# Fitting a nanobody to a winged helix-turn-helix regulator

A glutamate sits among the mostly nonpolar side chains of a helix in our target, a winged helix-turn-helix transcriptional regulator from Cylindrospermopsis. The starting nanobody lays its CDR2 loop against this helix, while CDR1 and CDR3 reach nearby surfaces. All structures and binding effects here are computed, not measured.

Target sequence: MPTSLHTTSYLMAQTFHALSDPIRIAVIELLRHRELCVCDLCNALGISQSKLSFHLKILKQTSLVVNRQEGRWIYYSLNLGQFQILEQYLQDIRVNSPVLPLTSFCE

Starting nanobody: EVQLVESGGGLVQTGDSLRLSCAASGSLSYPYSMAWFRQAPGKQRELVARVILDWLTQYADFAKVRFTISRDTAKQTVYLQMSSLRPEDTAVYYCAVFELSRRYWGQGTQVTVSS

Modelled complex:
């Protein structure tokens, strides 16, 4: 595993930004149960297709969701691998940060 | 097979408060969302507020300050607390439930606000 967090931190910031919206969290919660088409997501959320498409684009751009086409329908599902990456990032901080006390005073 | 029963409407004066409730009978499959809509005479039905899933609340602009939506998930019930009522709030208020591919509506409860 890389020991540096600074080059991956921009990628993580984009991904956490994608998660920081209540509608996008609701989309993720809906997709926990099964893959869903855009129509199903719109109905469950009670929002327009254009508003949903904006949110799905953000989630897809950060690989939190994937889609597949079957006929004329587009289905979305969670990308659990991306969630594993987020989990590992947070776990590394929790487990491997020494959080040493200050040994010199600040100016 | 799901039925929605609204209650709590009535005639009130400007500045009064009312609490509407709507209980769903029958089996709803999680995830589902509950909402209040209203329709004044000669106007289109408009959203007042919704609770998406168990927790995400959204309000129409006119309702943001004066109205509060809440739900009791165990009772399959949604509430609308309306405060500082105005004559323009006069309408039939409808409960709605959004289940994935289905949408259910109540028969409505009349709210009339006199000046």
């Amino acid at each position: 595993m890389p020991t540096s967090l600074h080059t991956t931190s921009y990628l993580m910031a984009q991904t956490f930004h994608a998660l920081s919206d209540p509608i996008r969290i609701a989309v993720i919660e809906l997709l926990r149960h099964r893959e869903l088409c855009v129509c199903d997501l719109c109905n469950a959320l009670g929002i327009s297709q254009s508003k949903l498409s904006f949110h799905l684009k953000i989630l897809k751009q950060t690989s939190l969701v994937v889609n597949r086409q079957e006929g004329r329908w587009i289905y979305y599902s969670l990308n659990l691998g991306q969630f594993q990456i987020l989990e590992q990032y947070l776990q590394d901080i929790r487990v491997n940060s020494p959080v040493l006390p200050l040994t010199s005073f600040c100016e | 097979e799901v039925q929605l029963v609204e209650s709590g409407g009535g005639l009130v004066q400007t500045g009064d408060s009312l609490r509407l409730s709507c209980a769903a009978s029958g089996s709803l499959s999680y995830p589902y969302s509950m909402a209040w809509f209203r329709q004044a005479p000669g106007k289109q039905r408009e959203l007042v507020a919704r609770v998406i899933l168990d927790w995400l609340t959204q309000y129409a602009d006119f309702a943001k300050v004066r109205f509060t939506i809440s739900r009791d998930t165990a009772k399959q019930t949604v509430y609308l607390q309306m405060s500082s009522l105005r004559p323009e709030d006069t309408a039939v208020y409808y409960c709605a439930v959004f289940e994935l591919s289905r949408r259910y509506w109540g028969q409505g409860t009349q709210v009339t606000v006199s000046s």

Numbering runs sequentially along each chain rather than following an antibody scheme, and residues are the binder's unless marked as the target's. Each mutant is made from and compared with the current lead, initially the starting nanobody.

## CDR1 and CDR2 against the helices

S33 hydrogen-bonds to the backbone of target A44. What does S33W do?

Result: The mutant ranks lower and has no reliable pose. Tryptophan removes the hydroxyl and may be too bulky so near the target backbone.

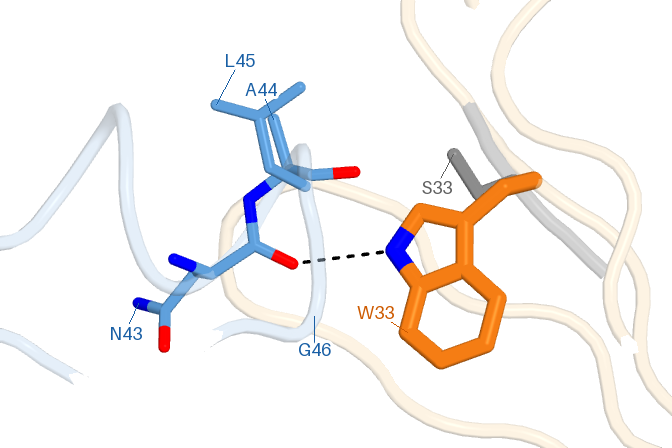
S33W beside target N43, A44, L45 and G46, with the old side chain gray, the new one orange and target residues blue. Only one of the repeated predictions is pictured each time, with dashes for its possible hydrogen bonds; the text goes by what most predictions agree on, which may be fewer bonds.

R50 hydrogen-bonds to the backbone of target G46, and L53 rests against target A26, E29 and L30. How do R50S and L53F fare together with S33P?

Result: Predicted binding is weaker, and the placement is uncertain. Lost hydrogen bonds or crowding could explain this, but no replacement can be singled out.

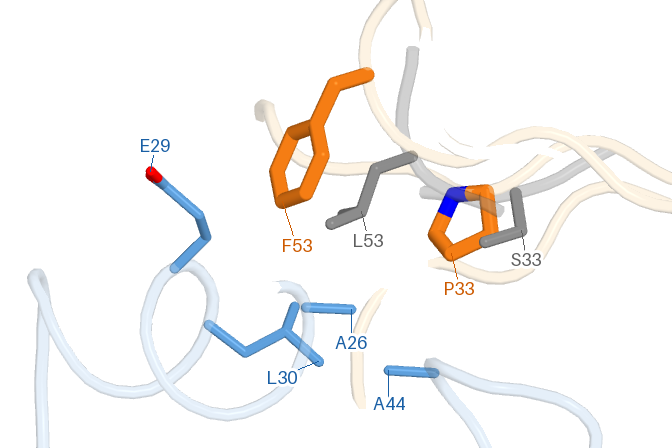
L53F and S33P with target A26, E29, L30 and A44.

W55 covers target P22, I25, A26 and E29, and hydrogen-bonds to that glutamate. What follows from W55F?

Result: The replacement is predicted to be harmful, leaving no dependable pose. Phenylalanine is smaller and lacks the indole NH, so both packing and hydrogen bonding probably suffer.

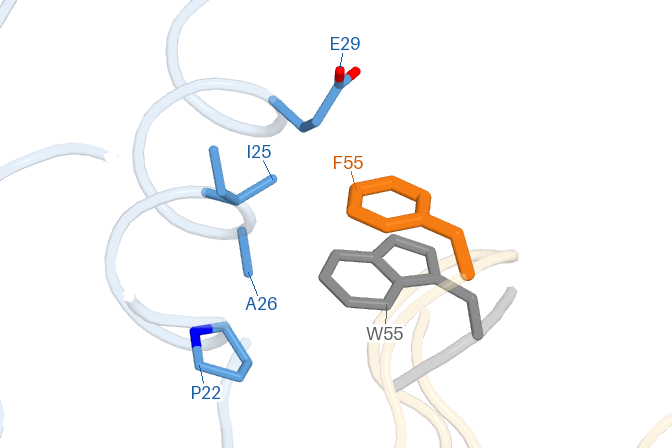
W55F with target P22, I25, A26 and E29.

L56 lies against target P22 and I23. How does L56K compare?

Result: It ranks lower, with its contacts unresolved. A charged side chain plausibly suits this nonpolar patch less well than leucine does.

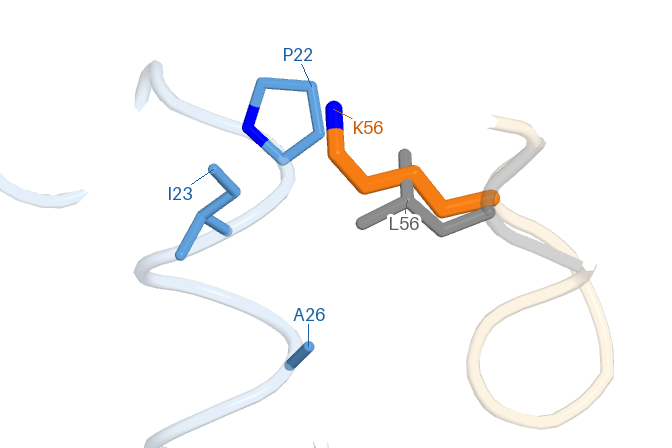
L56K overlaid on the lead's pose, near target P22, I23 and A26.

Q58 only grazes target I23 and I47. What happens with Q58W?

Result: Predicted binding weakens, and no clear pose emerges. The rigid indole may not fit here, despite its nonpolar neighbours.

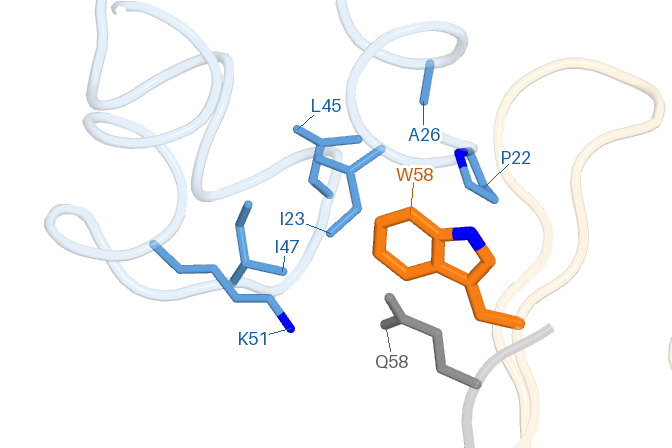
Q58W amid target residues including I23, L45, I47 and K51.

## CDR3 and the edges of the site

F98 brushes target N43 and A44, while L100 touches target L36 and hydrogen-bonds through its backbone to target N43. What if F98L and L100F accompany L56A, beside target P22 and I23?

Result: The combination ranks lower and cannot be placed reliably. Alanine may give up useful packing, though either CDR3 replacement could also contribute.

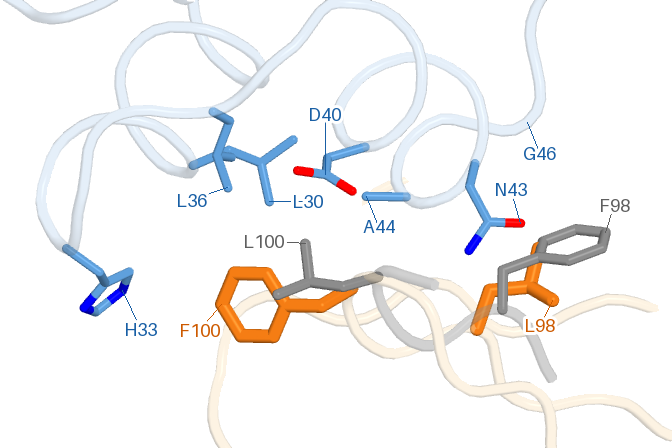
L100F and F98L near target L36, D40, N43 and A44.

What about L100R alone, which exchanges the leucine on target L36 for a positive charge?

Result: This is predicted to be harmful, and the binding geometry is unclear. Leucine's nonpolar contact may be worth more than any attraction to nearby target D40.

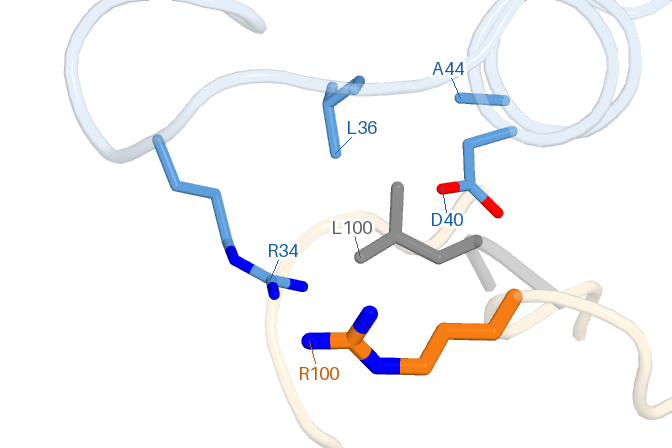
L100R with target R34, L36, D40 and A44.

Y30 leans on target H33, Q58 skims target I23 and I47, and L100 meets target L36 and N43. Where do Y30G, Q58E and L100G leave the design?

Result: It ranks lower, without a convincing pose. The glycines remove packing surface and may loosen their loops, but their effects cannot be separated from the glutamate's.

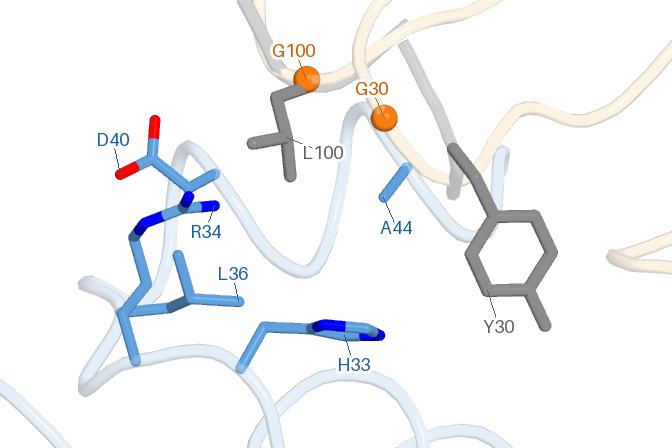
L100G and Y30G overlaid on the lead's pose, near target H33, R34 and L36.

Q58 and F98 make only light contact, with target I23 and I47 and target N43 and A44 respectively. How does Q58E pair with F98W?

Result: Predicted binding is weaker, so the starting nanobody remains the current lead. With no trustworthy pose, the contacts offer no explanation.

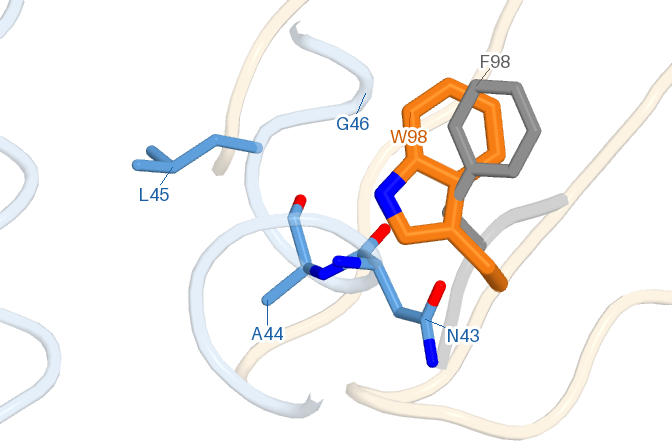
F98W overlaid on the lead's pose, beside target N43, A44, L45 and G46.

## Around target L45 and G46

I52 sits against target L45, and Q58 lightly touches target I23 and I47. What do I52V and Q58R bring?

Result: The mutant ranks higher and becomes the current lead. V52 contacts target A44 and L45, and R58 hydrogen-bonds to the backbone of target L45 and G46. R50 gains a bond to the backbone of target N43, while L100 leaves target L36. Arginine probably suits the exposed carbonyls at this helix end, despite the like charge of nearby target K51, although neither replacement is tested alone.

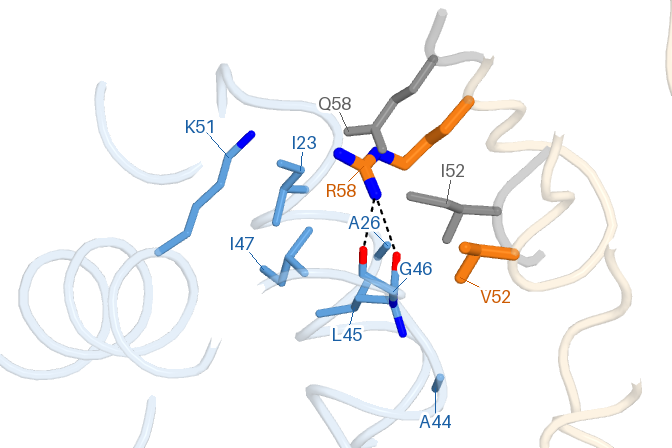
Q58R and I52V near target A44, L45, G46 and K51.

R58 now holds that backbone, while F98 and the backbone of L100 meet target N43. What is the effect of R58K, F98Y and L100G?

Result: Predicted binding is far weaker, with no settled pose. Lysine keeps the charge but may not reproduce arginine's hydrogen bonds, and the CDR3 replacements may add to the loss.

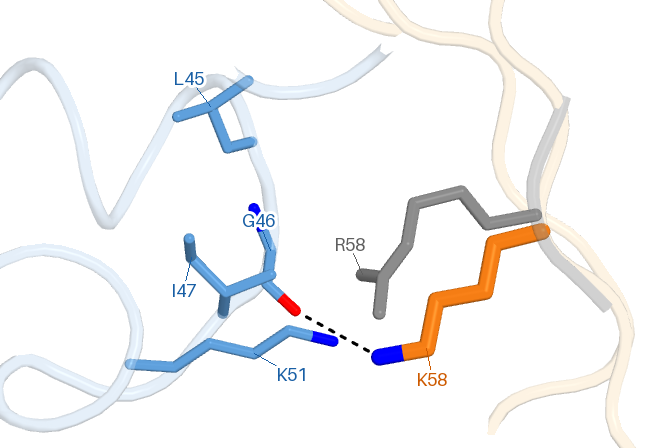
R58K with target L45, G46, I47 and K51.

L53 nestles against target A26, E29 and L30, and the backbone of L100 bonds to target N43. How do L53Y and L100E perform?

Result: They rank far lower, and their contacts are uncertain. Tyrosine could crowd the helix, or glutamate could be repelled by target D40.

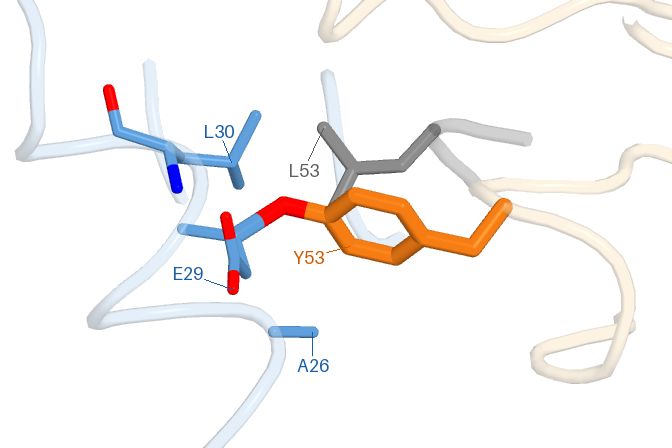
L53Y with target A26, E29 and L30.

R50 bonds to the backbone of target N43, R58 bonds to that of target L45 and G46, and R102 scarcely reaches target N43. What comes of R50A, R58M and R102W?

Result: The set is predicted to be very harmful and yields no reliable placement. Neither alanine nor methionine can supply arginine's side-chain hydrogen bonds, a likely part of the cost.

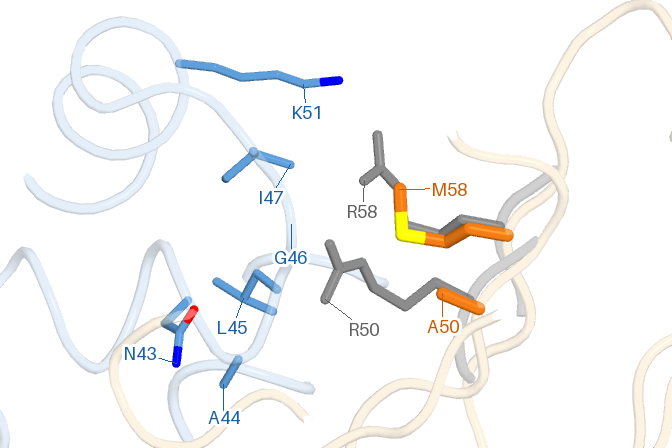
R58M and R50A overlaid on the lead's pose, near target N43, L45 and G46.

## CDR1 and its neighbouring loops

Y32 has no consistent contact with the target. Does Y32D make a difference?

Result: Predicted binding is stronger, and D32 joins the current lead. It tucks against target L30 and A44, while P31 loses contact with target L30 and H33. The smaller residue may let the loop resettle, and its charge may complement nearby target R34, though no salt bridge appears in this mutant.

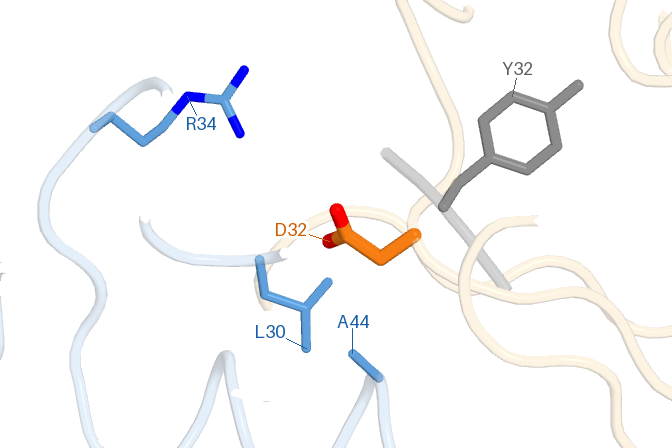
Y32D with target L30, R34 and A44.

D32 touches target L30 and A44, R50 meets target N43, L45 and G46, and L56 rests on target P22. How do D32W, R50N and L56F compare?

Result: The mutant ranks far lower and lacks a clear pose. An aromatic ring at binder position 32 may undo the previous gain, and asparagine may lack arginine's reach, but the causes are entangled.

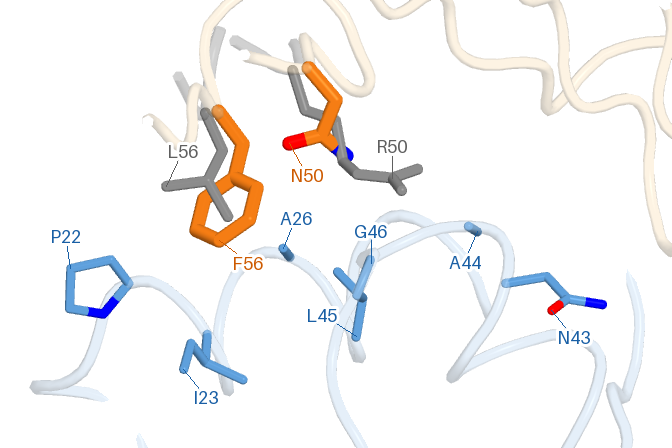
L56F and R50N near target P22, I23, N43 and G46.

L28 and Y30 make no lasting target contact in the current lead, and the backbone of R102 bonds to target N43. What about L28I, Y30N and R102S?

Result: Together they are predicted to be helpful, and all are carried forward. I28 and N30 find no steady partner, S102 keeps the backbone bond, and D32 gains a salt bridge with target R34. The benefit may come indirectly through loop shape, since the replaced residues' own contacts do not explain it.

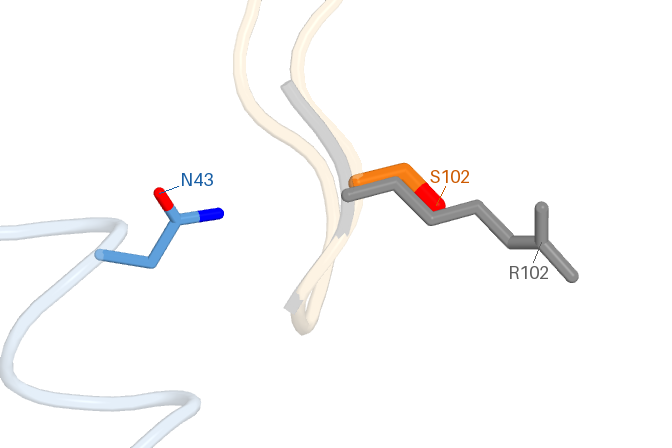
R102S beside target N43.

## Around target D40

S33 bonds to the backbone of target A44, F98 presses on target N43, and the backbone of S101 bonds to target D40. What do S33D, F98Y and S101D do?

Result: Predicted binding is much weaker, and the pose is unresolved. The aspartates may be unwelcome beside a backbone carbonyl and acidic target D40, though F98Y could also matter.

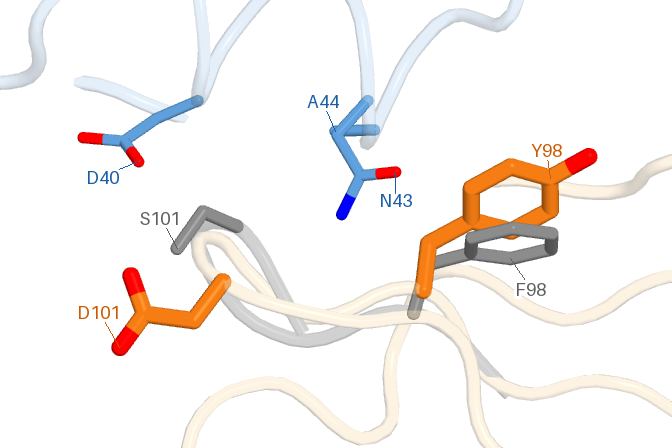
S101D and F98Y overlaid on the lead's pose, with target D40, N43 and A44.

R58 bonds to the backbone of target L45 and G46 near positive target K51, and S101 meets target D40. How does R58E fare alongside S101Q?

Result: The pair ranks far lower. Q101 keeps its backbone bond, but E58 hardly contacts target L45 and G46. R50 loses its hold on target N43 and L45, and D32 loses its salt bridge. Donating hydrogen bonds at binder position 58 seems to matter more than complementing target K51, although S101Q may share the blame.

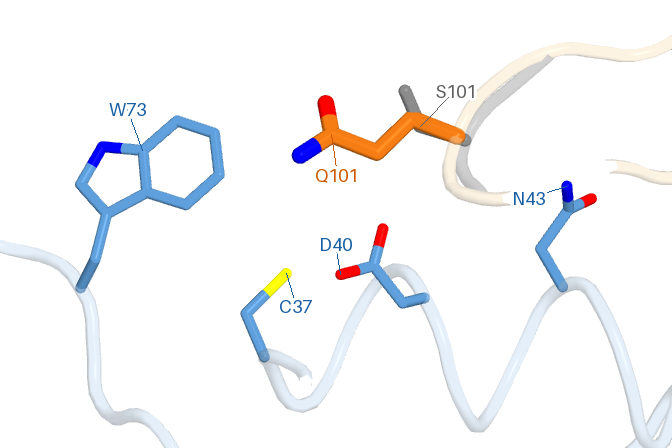
S101Q with target C37, D40, N43 and W73.

## The interface as a whole

The best design carries L28I, Y30N, Y32D, I52V, Q58R and R102S. It ranks far higher than the start, and its interface is predicted with moderate confidence.

Final nanobody: EVQLVESGGGLVQTGDSLRLSCAASGSISNPDSMAWFRQAPGKQRELVARVVLDWLTRYADFAKVRFTISRDTAKQTVYLQMSSLRPEDTAVYYCAVFELSSRYWGQGTQVTVSS

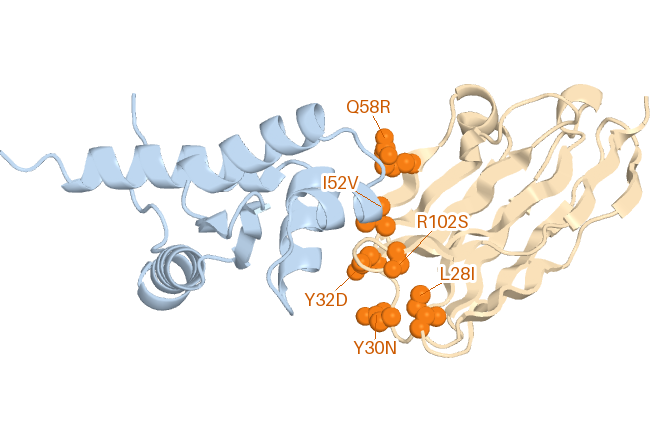
The final complex, with the target pale blue, the binder pale orange and side chains that differ from the start as orange spheres.

On the target helix spanning P22 to L30, the predictions favor nonpolar cover from L53, W55 and L56, with the tryptophan also bonding to target E29. Along the backbone from target N43 to G46, they favor hydrogen-bond donors: small S33 and long R50 and R58, with compact V52 packed alongside. Short, acidic D32 suits the surface near target R34, while CDR3 meets target D40 and N43 largely through its backbone, supported by F98 and R103.

The predictions disfavor tryptophan at binder positions 33 and 58, phenylalanine at 55, lysine at 56 and arginine at 100. Less certainly, because the evidence comes from combined replacements, they also argue against aromatic rings at binder position 53 and acidic side chains facing target D40 or the carbonyls at the helix end.